# Recognition of a spore cortex-lytic enzyme by an antibody Fv

The target is a spore cortex-lytic enzyme from Eubacteriales, possibly a single domain of it, and the binder is an antibody Fv. All structures and binding effects described here are predicted by computation, not measured.

Target sequence: MGPQTLKALGLTGGAPPSTGDLDIQLLAKVISAESRDEPYVGQVAVGAVIMNRIEHPSFPNTLPGVVYQPGAFTCMDDGQIDQPIADSCYRAAADALAGVDPSGGAVYYYNPETATNKWIRGLPIIKTIGKHVFCSAS

Starting design: VH: QVQLQESGPGLVKPSQTLSLTCTVSGYSVSSNAAWNWIRQHPGKGLEWIGYIYYGDVTHYNPSLKSRVTISRDTSKNQFSLKLSSVTAADTAVYYCARDRLSEDYWGQGTLVTVSS VL: DVVMTQSPLSLPVTLGQPASISCRSSQSLVDDDGKTLLEWFQQRPGQSPRLLIYGASNRASGVPDRFSGSGSGTDFTLKISRVEAEDVGVYYCYQNLDLPLTFGQGTKLEIK

Here is the predicted structure of the unmutated complex.
Amino acid sequence: MGPQTLKALGLTGGAPPSTGDLDIQLLAKVISAESRDEPYVGQVAVGAVIMNRIEHPSFPNTLPGVVYQPGAFTCMDDGQIDQPIADSCYRAAADALAGVDPSGGAVYYYNPETATNKWIRGLPIIKTIGKHVFCSAS
Amino acid sequence: QVQLQESGPGLVKPSQTLSLTCTVSGYSVSSNAAWNWIRQHPGKGLEWIGYIYYGDVTHYNPSLKSRVTISRDTSKNQFSLKLSSVTAADTAVYYCARDRLSEDYWGQGTLVTVSS
Amino acid sequence: DVVMTQSPLSLPVTLGQPASISCRSSQSLVDDDGKTLLEWFQQRPGQSPRLLIYGASNRASGVPDRFSGSGSGTDFTLKISRVEAEDVGVYYCYQNLDLPLTFGQGTKLEIK
């Protein structure tokens, strides 16, 4: 199911899917702001974390709800969300929306060189991709 | 049961390097926990020195950063503190401690005196 | 640096009476995920510190229910509902949000 198929479903006025062209744009923005300098598989993994949160009972159940959750992504606070979207991050958003999940089901990630608080450092580690450590909730 | 035990010289001369080792049992030092060094000056409160974390990432108190090295030896299940160029102001009880989520475990503490 | 300020620094208490210790941080201890990174430690005479409370209000394993923590943001309180002889010692608040990790000055609880 490619972006044009999702666009057609969302734009034709039928029951809108939870993933439309607006969802791809928003997800790509966040992936780019959070991981544009990461390897591609790490960009997909960031997107997958966001998608995994939508399905997790401890998080909002819509993409905008997860993305705009206060404090959830530093890019909302530091202006990175307003930067141009890297081309690879559009592809990573499409892969994450299609269910590709290199993170192993993670709902958190952090860079251990910069994120130092005890709570996130104590979460079960699934794997490291690039600079990010991907974690389960508990 | 996780247990931590500090070891090292109790007396160190000024300008030398203070070197302490924490031996860990009941848990792997390579696990995803922060392995801390903390000190307590005589009659005073606690001061965080630094920790070593997953992937050998280290963080040090800026007041000590240029003098501190924390490392670990997974083959002996130990982590260590080196504090260079010590003065009498470095006299303290030194603790090693593991923290992770809701679990903190501390060693017994070892007094290190810096004196001629 | 996040400055942790405790009050009082000395707390004489009659056995069986409540005790309350205040801690204030120079900045919010709430992280980006809404978790509060405030802990309380007990140091009995001649012993190493022991975790009592994490996340401002959650008792660590094995801690009696007479200990409770409350507060949010920058203002926190440790309460002991009925002080027992074994509660003598120094209590520290501690923030584990931002480096350097910092402790309060300590509050010495004594039986009067």
């Amino acid at each position: 199911m490619g972006p044009q198929t999702l666009k057609a479903l969302g734009l034709t006025g039928g029951a809108p899917p939870s993933t439309g062209d607006l969802d791809i744009q928003l997800l790509a923005k966040v992936i780019s702001a959070e991981s544009r300098d990461e390897p591609y598989v790490g960009q997909v993994a960031v997107g997958a974390v966001i998608m995994n949160r939508i399905e997790h009972p401890s998080f909002p159940n819509t993409l905008p709800g997860v993305v705009y959750q206060p404090g959830a992504f530093t890019c909302m606070d530091d202006g990175q969300i307003d930067q141009p979207i890297a081309d690879s991050c559009y592809r990573a958003a499409a892969d994450a929306l299609a269910g590709v999940d290199p993170s192993g089901g993670a709902v958190y990630y952090y860079n251990p060189e910069t994120a130092t608080n005890k709570w996130i450092r104590g979460l079960p580690i699934i794997k490291t991709i690039g600079k990010h450590v991907f974690c389960s909730a508990s | 049961q996780v247990q931590l035990q500090e070891s090292g010289p109790g007396l160190v001369k000024p300008s030398q390097t203070l070197s302490l080792t924490c031996t860990v049992s009941g848990y792997s030092v390579s696990s995803n926990a922060a392995w801390n060094w903390i000190r307590q000056h005589p009659g005073k409160g606690l001061e965080w020195i630094g920790y070593i974390y997953y992937g050998d990432v280290t963080h040090y108190n800026p007041s000590l950063k240029s003098r501190v090295t924390i490392s670990r030896d997974t083959s002996k299940n130990q982590f260590s503190l080196k504090l260079s160029s010590v003065t009498a102001a470095d006299t303290a009880v030194y603790y090693c401690a593991r923290d992770r989520l809701s679990e903190d475990y501390w060693g017994q503490g070892t007094l290190v005196t810096v004196s001629s | 640096d996040v400055v942790m300020t405790q009050s009082p620094l000395s707390l004489p208490v009659t056995l069986g009476q409540p005790a309350s210790i205040s801690c204030r941080s120079s900045q919010s201890l709430v992280d980006d995920d809404g978790k509060t990174l405030l802990e309380w430690f007990q140091q009995r005479p001649g012993q190493s510190p022991r975790l009592l409370i994490y996340g401002a209000s959650n008792r660590a394993s094995g801690v009696p229910d007479r200990f409770s923590g409350s507060g949010s943001g920058t203002d926190f309180t440790l309460k002991i509902s009925r002080v027992e002889a074994e509660d003598v010692g120094v209590y520290y608040c501690y923030q584990n949000l931002d480096l350097p990790l910092t402790f309060g000055q300590g509050t010495k609880l004594e039986i009067k």

Residues are numbered sequentially along each chain, and binder residues are marked VH or VL.

The starting design sits over the target's Pro112 to Ile125 stretch, where a short helix emerges from a loop. On that helix, Lys118 forms salt bridges with VH Asp104 and VL Glu39, Arg121 pairs with VH Asp99, and Trp119 lies against CDR-L1 and VH Leu101. CDR-H2 covers the target's Tyr110, Pro112 and Glu113, while CDR-L3 runs past Thr116 and Asn117.

Each step edits the incumbent, the best design so far, and is judged against it.

## Step 1: VL D32S

Predicted binding strength for the VL D32S variant seems level with the incumbent. In CDR-L1, Asp32 rests against the target's Gly71, and serine does the same. Glycine offers no side chain for a carboxylate to pair with, which may be why the charge is dispensable. The edit is not kept.

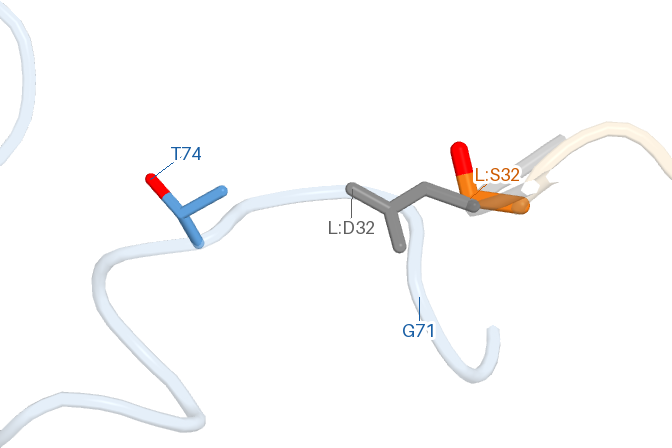
VL D32S beside target Gly71 and Thr74, with the old side chain gray, the new one orange and the target's residues blue. These views use one predicted model apiece and draw its polar contacts as dashes; the description keeps to bonds found in a majority of the models.

## Step 2: VH V57H

Binding to the target after VH V57H is reduced, the model suggests. Val57 of CDR-H2 lies against the target's Pro112 and Glu113, where a compact hydrocarbon suits the proline ring. Histidine is larger and more polar, and may fit poorly, but the variant cannot be placed reliably enough to tell. Valine stays.

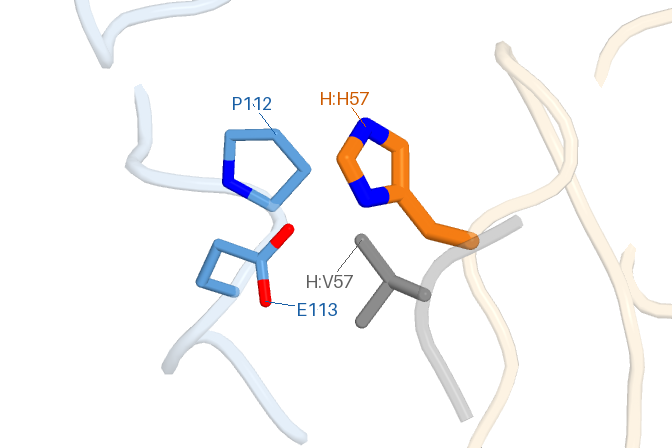
VH V57H with target Pro112 and Glu113.

## Step 3: VL L97Q

Consider VL L97Q, which is predicted to leave binding much as it is. Leu97 of CDR-L3 leans on the target's Asn117. Glutamine hydrogen-bonds to that residue, and its backbone bonds to Thr116. Such bonds may only repay the cost of taking polar groups out of water. The incumbent retains leucine.

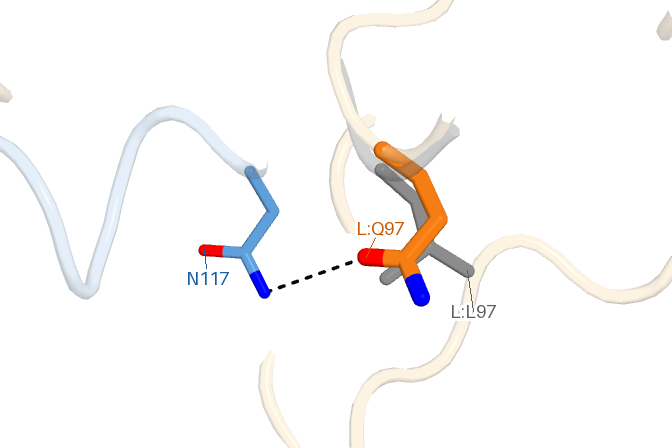
VL L97Q with target Asn117.

## Step 4: VH L101V

The VH L101V edit seems to hurt binding in the model. Leu101 of CDR-H3 touches the target's Trp119 and Gly122, and its backbone hydrogen-bonds to Lys118. The valine variant has no dependable placement. Shorter and branched nearer the backbone, valine may lack the reach to cover this face of the helix. The edit is dropped.

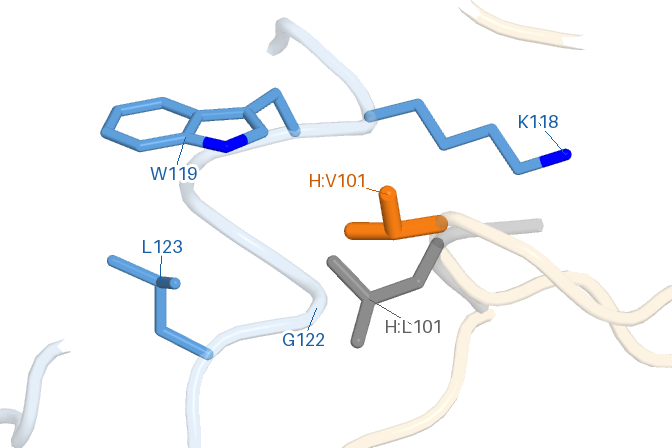
VH L101V with target Lys118, Trp119, Gly122 and Leu123.

## Step 5: VH D99Q

VH D99Q weakens predicted binding. Asp99 of CDR-H3 lies against the target's Lys118 and forms a salt bridge with Arg121. Glutamine is longer and neutral, so it probably compensates these positive charges less well, although its actual contacts remain unresolved. Aspartate stays.

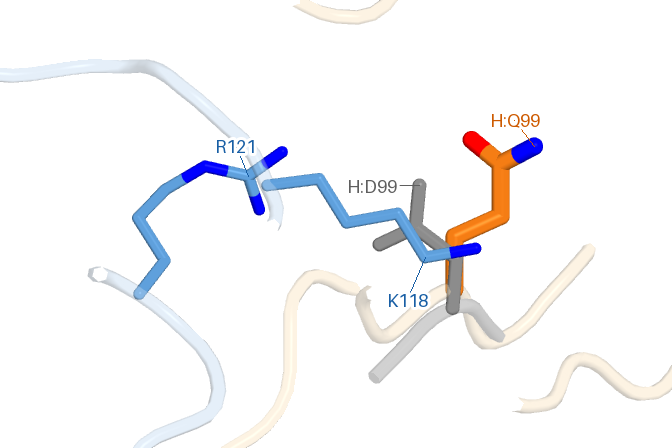
VH D99Q, laid onto the earlier design's pose, with target Lys118 and Arg121.

## Step 6: VH V57A

The VH V57A variant is probably a worse binder, by prediction. Alanine removes the methyl groups with which valine can meet the target's Pro112 and Glu113, and no trustworthy arrangement of the complex emerges. Since both a larger and a smaller residue fare worse, the position appears to need a fairly exact fit. Valine is retained.

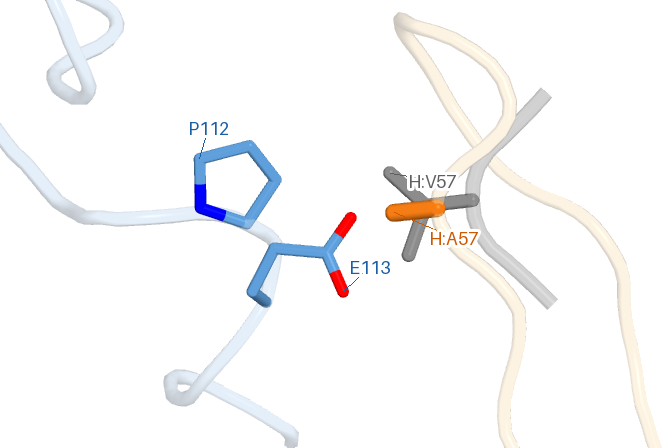
VH V57A with target Pro112 and Glu113.

## Step 7: VL L99Y

Computed binding strength for the VL L99Y variant seems lower than for the incumbent. Leu99 of CDR-L3 sits against the target's Thr116. The model cannot settle on a position for the tyrosine variant, but one plausible reading is that a rigid aromatic ring crowds this loop. The edit is set aside.

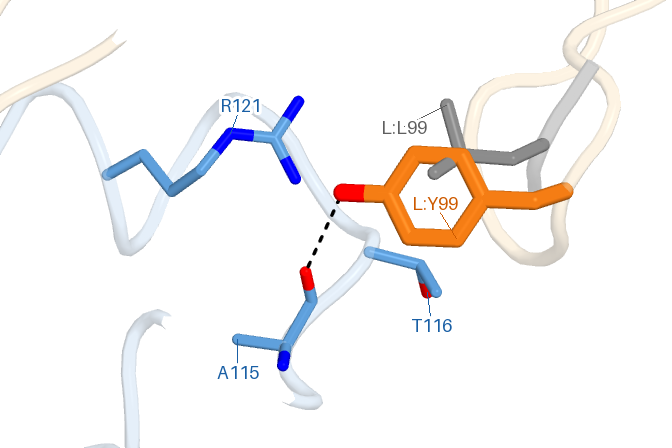
VL L99Y with target Ala115, Thr116 and Arg121.

## Step 8: VH Y53D

Predicted binding after VH Y53D is reduced. Tyr53 of CDR-H2 nestles among the target's Tyr110, Pro112 and Arg121, and hydrogen-bonds to Tyr110 and the Arg121 backbone. The aspartate variant's placement is uncertain. Despite the nearby arginine, a short acid seems a poor substitute for a broad ring tipped with a hydroxyl. Tyrosine stays.

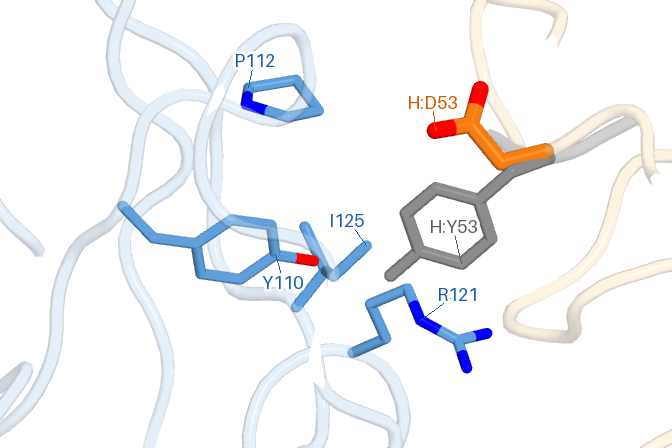
VH Y53D, laid onto the earlier design's pose, with target Tyr110, Pro112, Arg121 and Ile125.

## Step 9: VL D31N

Consider VL D31N, which is expected to improve binding. Asp31 of CDR-L1 only grazes the target's Asn117 and Trp119, whereas asparagine settles against Asn117 and hydrogen-bonds to it. The amide can donate as well as accept a hydrogen bond and is easier to bury than a carboxylate, which may explain the gain.

Elsewhere, VH Asn32 gains a hydrogen bond to the target's Arg121 backbone, and VH Arg100 meets Gly122. This variant becomes the incumbent.

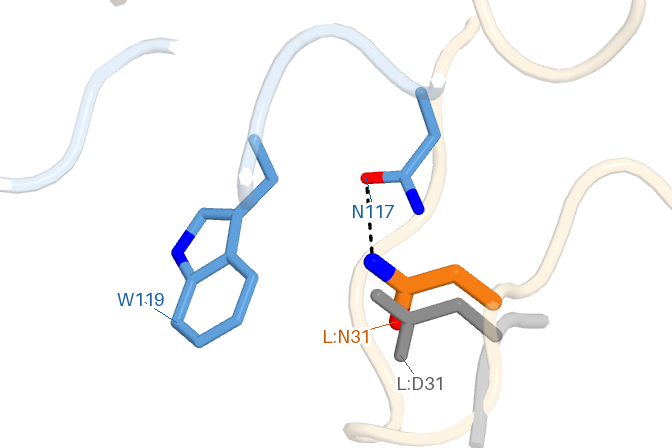
VL D31N with target Asn117 and Trp119.

## Step 10: VL L99A

The VL L99A edit seems to help binding in the model. Alanine keeps leucine's contact with the target's Thr116 and adds a hydrogen bond to it from its own backbone. VL Leu97 gains a backbone-to-backbone bond with Asn117, and the salt bridge between VH Asp99 and Arg121, seen in the starting design, registers again.

Together with the tyrosine result, this suggests that less bulk lets the CDR-L3 main chain approach the target more closely. The incumbent now carries VL D31N/L99A.

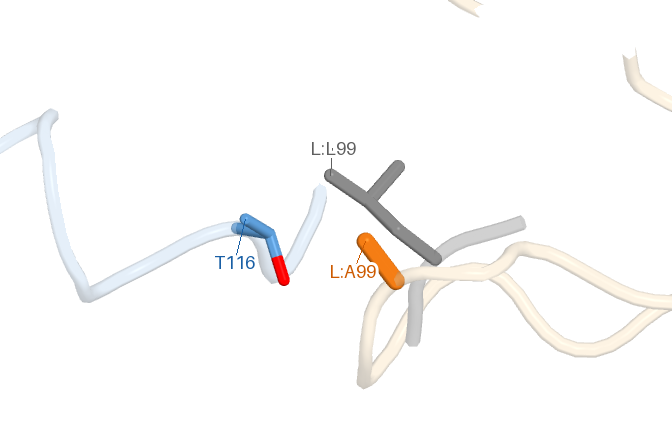
VL L99A with target Thr116.

## Step 11: VL N96H

VL N96H weakens computed binding. Asn96 of CDR-L3 lies against the target's Lys118, bonds with it backbone to backbone, and hydrogen-bonds to Arg121. Histidine touches Asn117 and Lys118 and still bonds to the Lys118 backbone, but the main-chain pairing shifts to Asn117 and the Arg121 bond disappears.

The heavy chain is affected too. VH Leu101 gains packing against the target's Lys118 and Trp119 but loses its backbone bond to Lys118, while VH Asn32 and VH Arg100 lose their bonds to the backbones of Leu123 and Gly122, respectively. The larger ring seems to disturb how the whole helix is seated. Asparagine stays.

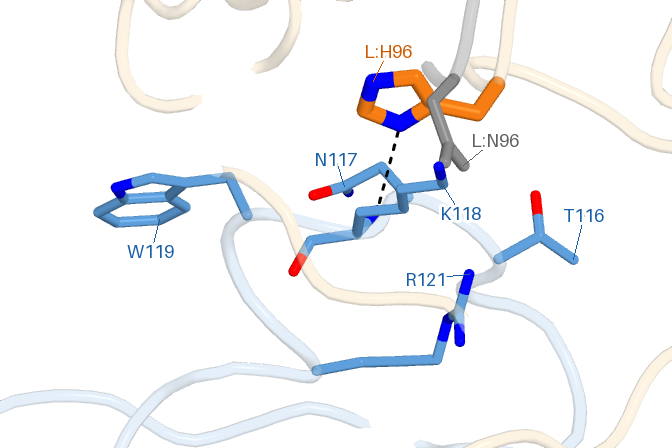
VL N96H with target Thr116, Asn117, Lys118, Trp119 and Arg121.

## Step 12: VL D32N

VL D32N is probably a neutral change for predicted binding. Asparagine rests against the target's Gly71 just as aspartate does. The swap that helps at VL position 31 finds no new hydrogen-bond partner here, and it is not adopted.

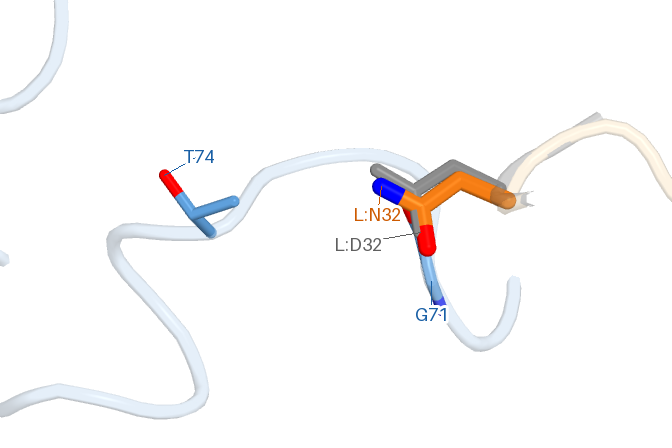
VL D32N with target Gly71 and Thr74.

## Step 13: VL L101Y

Modelled binding strength for the VL L101Y variant seems higher than for the incumbent. Leu101 of CDR-L3 has no consistent contact with the target. Tyrosine, longer and ending in a hydroxyl, hydrogen-bonds to the target's Thr116 backbone and to Arg121.

In exchange, VL Asn96 loses its bond to Arg121, VL Leu97 loses a backbone bond to Thr116, and VL Glu39 no longer nestles against Lys118, though their salt bridge persists. Tyrosine appears to take over these polar partners on better terms. The edit joins the incumbent.

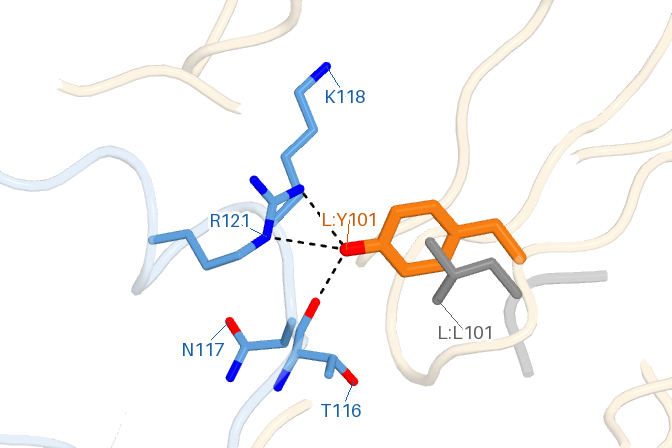
VL L101Y with target Thr116, Asn117, Lys118 and Arg121.

## Step 14: VL D32N

Predicted binding after VL D32N, now made alongside VL Tyr101, is essentially unchanged. Either side chain simply touches the target's Gly71, so the change in CDR-L3 seems to leave this position as tolerant as before. Aspartate remains.

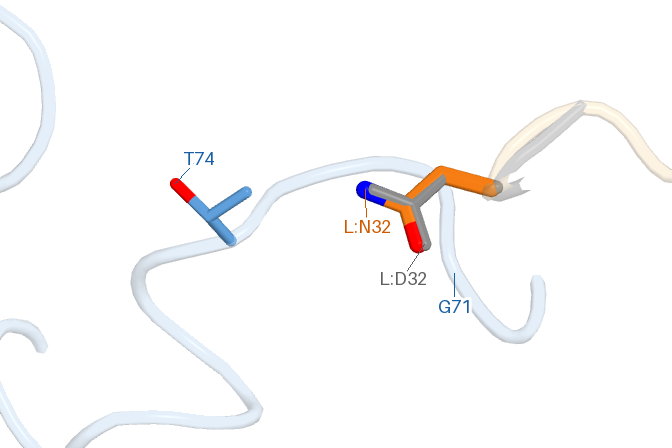
VL D32N with target Gly71 and Thr74.

## The resulting design

The best design overall carries VL D31N/L99A/L101Y with an unchanged VH. It is predicted to bind far better than the starting design, and its modelled interface is moderately confident.

Final design: VH: QVQLQESGPGLVKPSQTLSLTCTVSGYSVSSNAAWNWIRQHPGKGLEWIGYIYYGDVTHYNPSLKSRVTISRDTSKNQFSLKLSSVTAADTAVYYCARDRLSEDYWGQGTLVTVSS VL: DVVMTQSPLSLPVTLGQPASISCRSSQSLVNDDGKTLLEWFQQRPGQSPRLLIYGASNRASGVPDRFSGSGSGTDFTLKISRVEAEDVGVYYCYQNLDAPYTFGQGTKLEIK

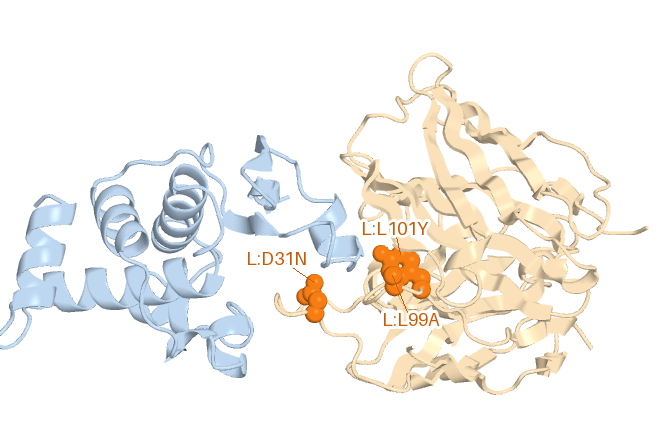
The whole final complex, with the target pale blue, the binder pale orange and the side chains that differ from the start as orange spheres.

## What this target wants from a binder

The predictions favor acidic partners for the target's basic helix: VH Asp99 for Arg121 and VL Glu39 for Lys118, though only the former was varied. Around them, they favor a tyrosine at VH 53 among Tyr110, Pro112 and Arg121, a valine at VH 57 against Pro112, and leucine at VH 101 along the helix. Shrinking any of these three, putting histidine at VH 57, or replacing VH Asp99 with glutamine is expected to weaken binding.

The predicted gains come from hydrogen bonding around the target's Thr116, Asn117 and Arg121. They call for a neutral amide at VL 31, a small side chain at VL 99 that lets the backbone engage, and a tyrosine reaching in from VL 101. Rings are not welcome throughout CDR-L3, however: tyrosine at VL 99 and histidine in place of VL Asn96 are both disfavored. VL 32 accepts the small polar residues tried, and VL 97 takes leucine or glutamine, with no predicted advantage from changing either.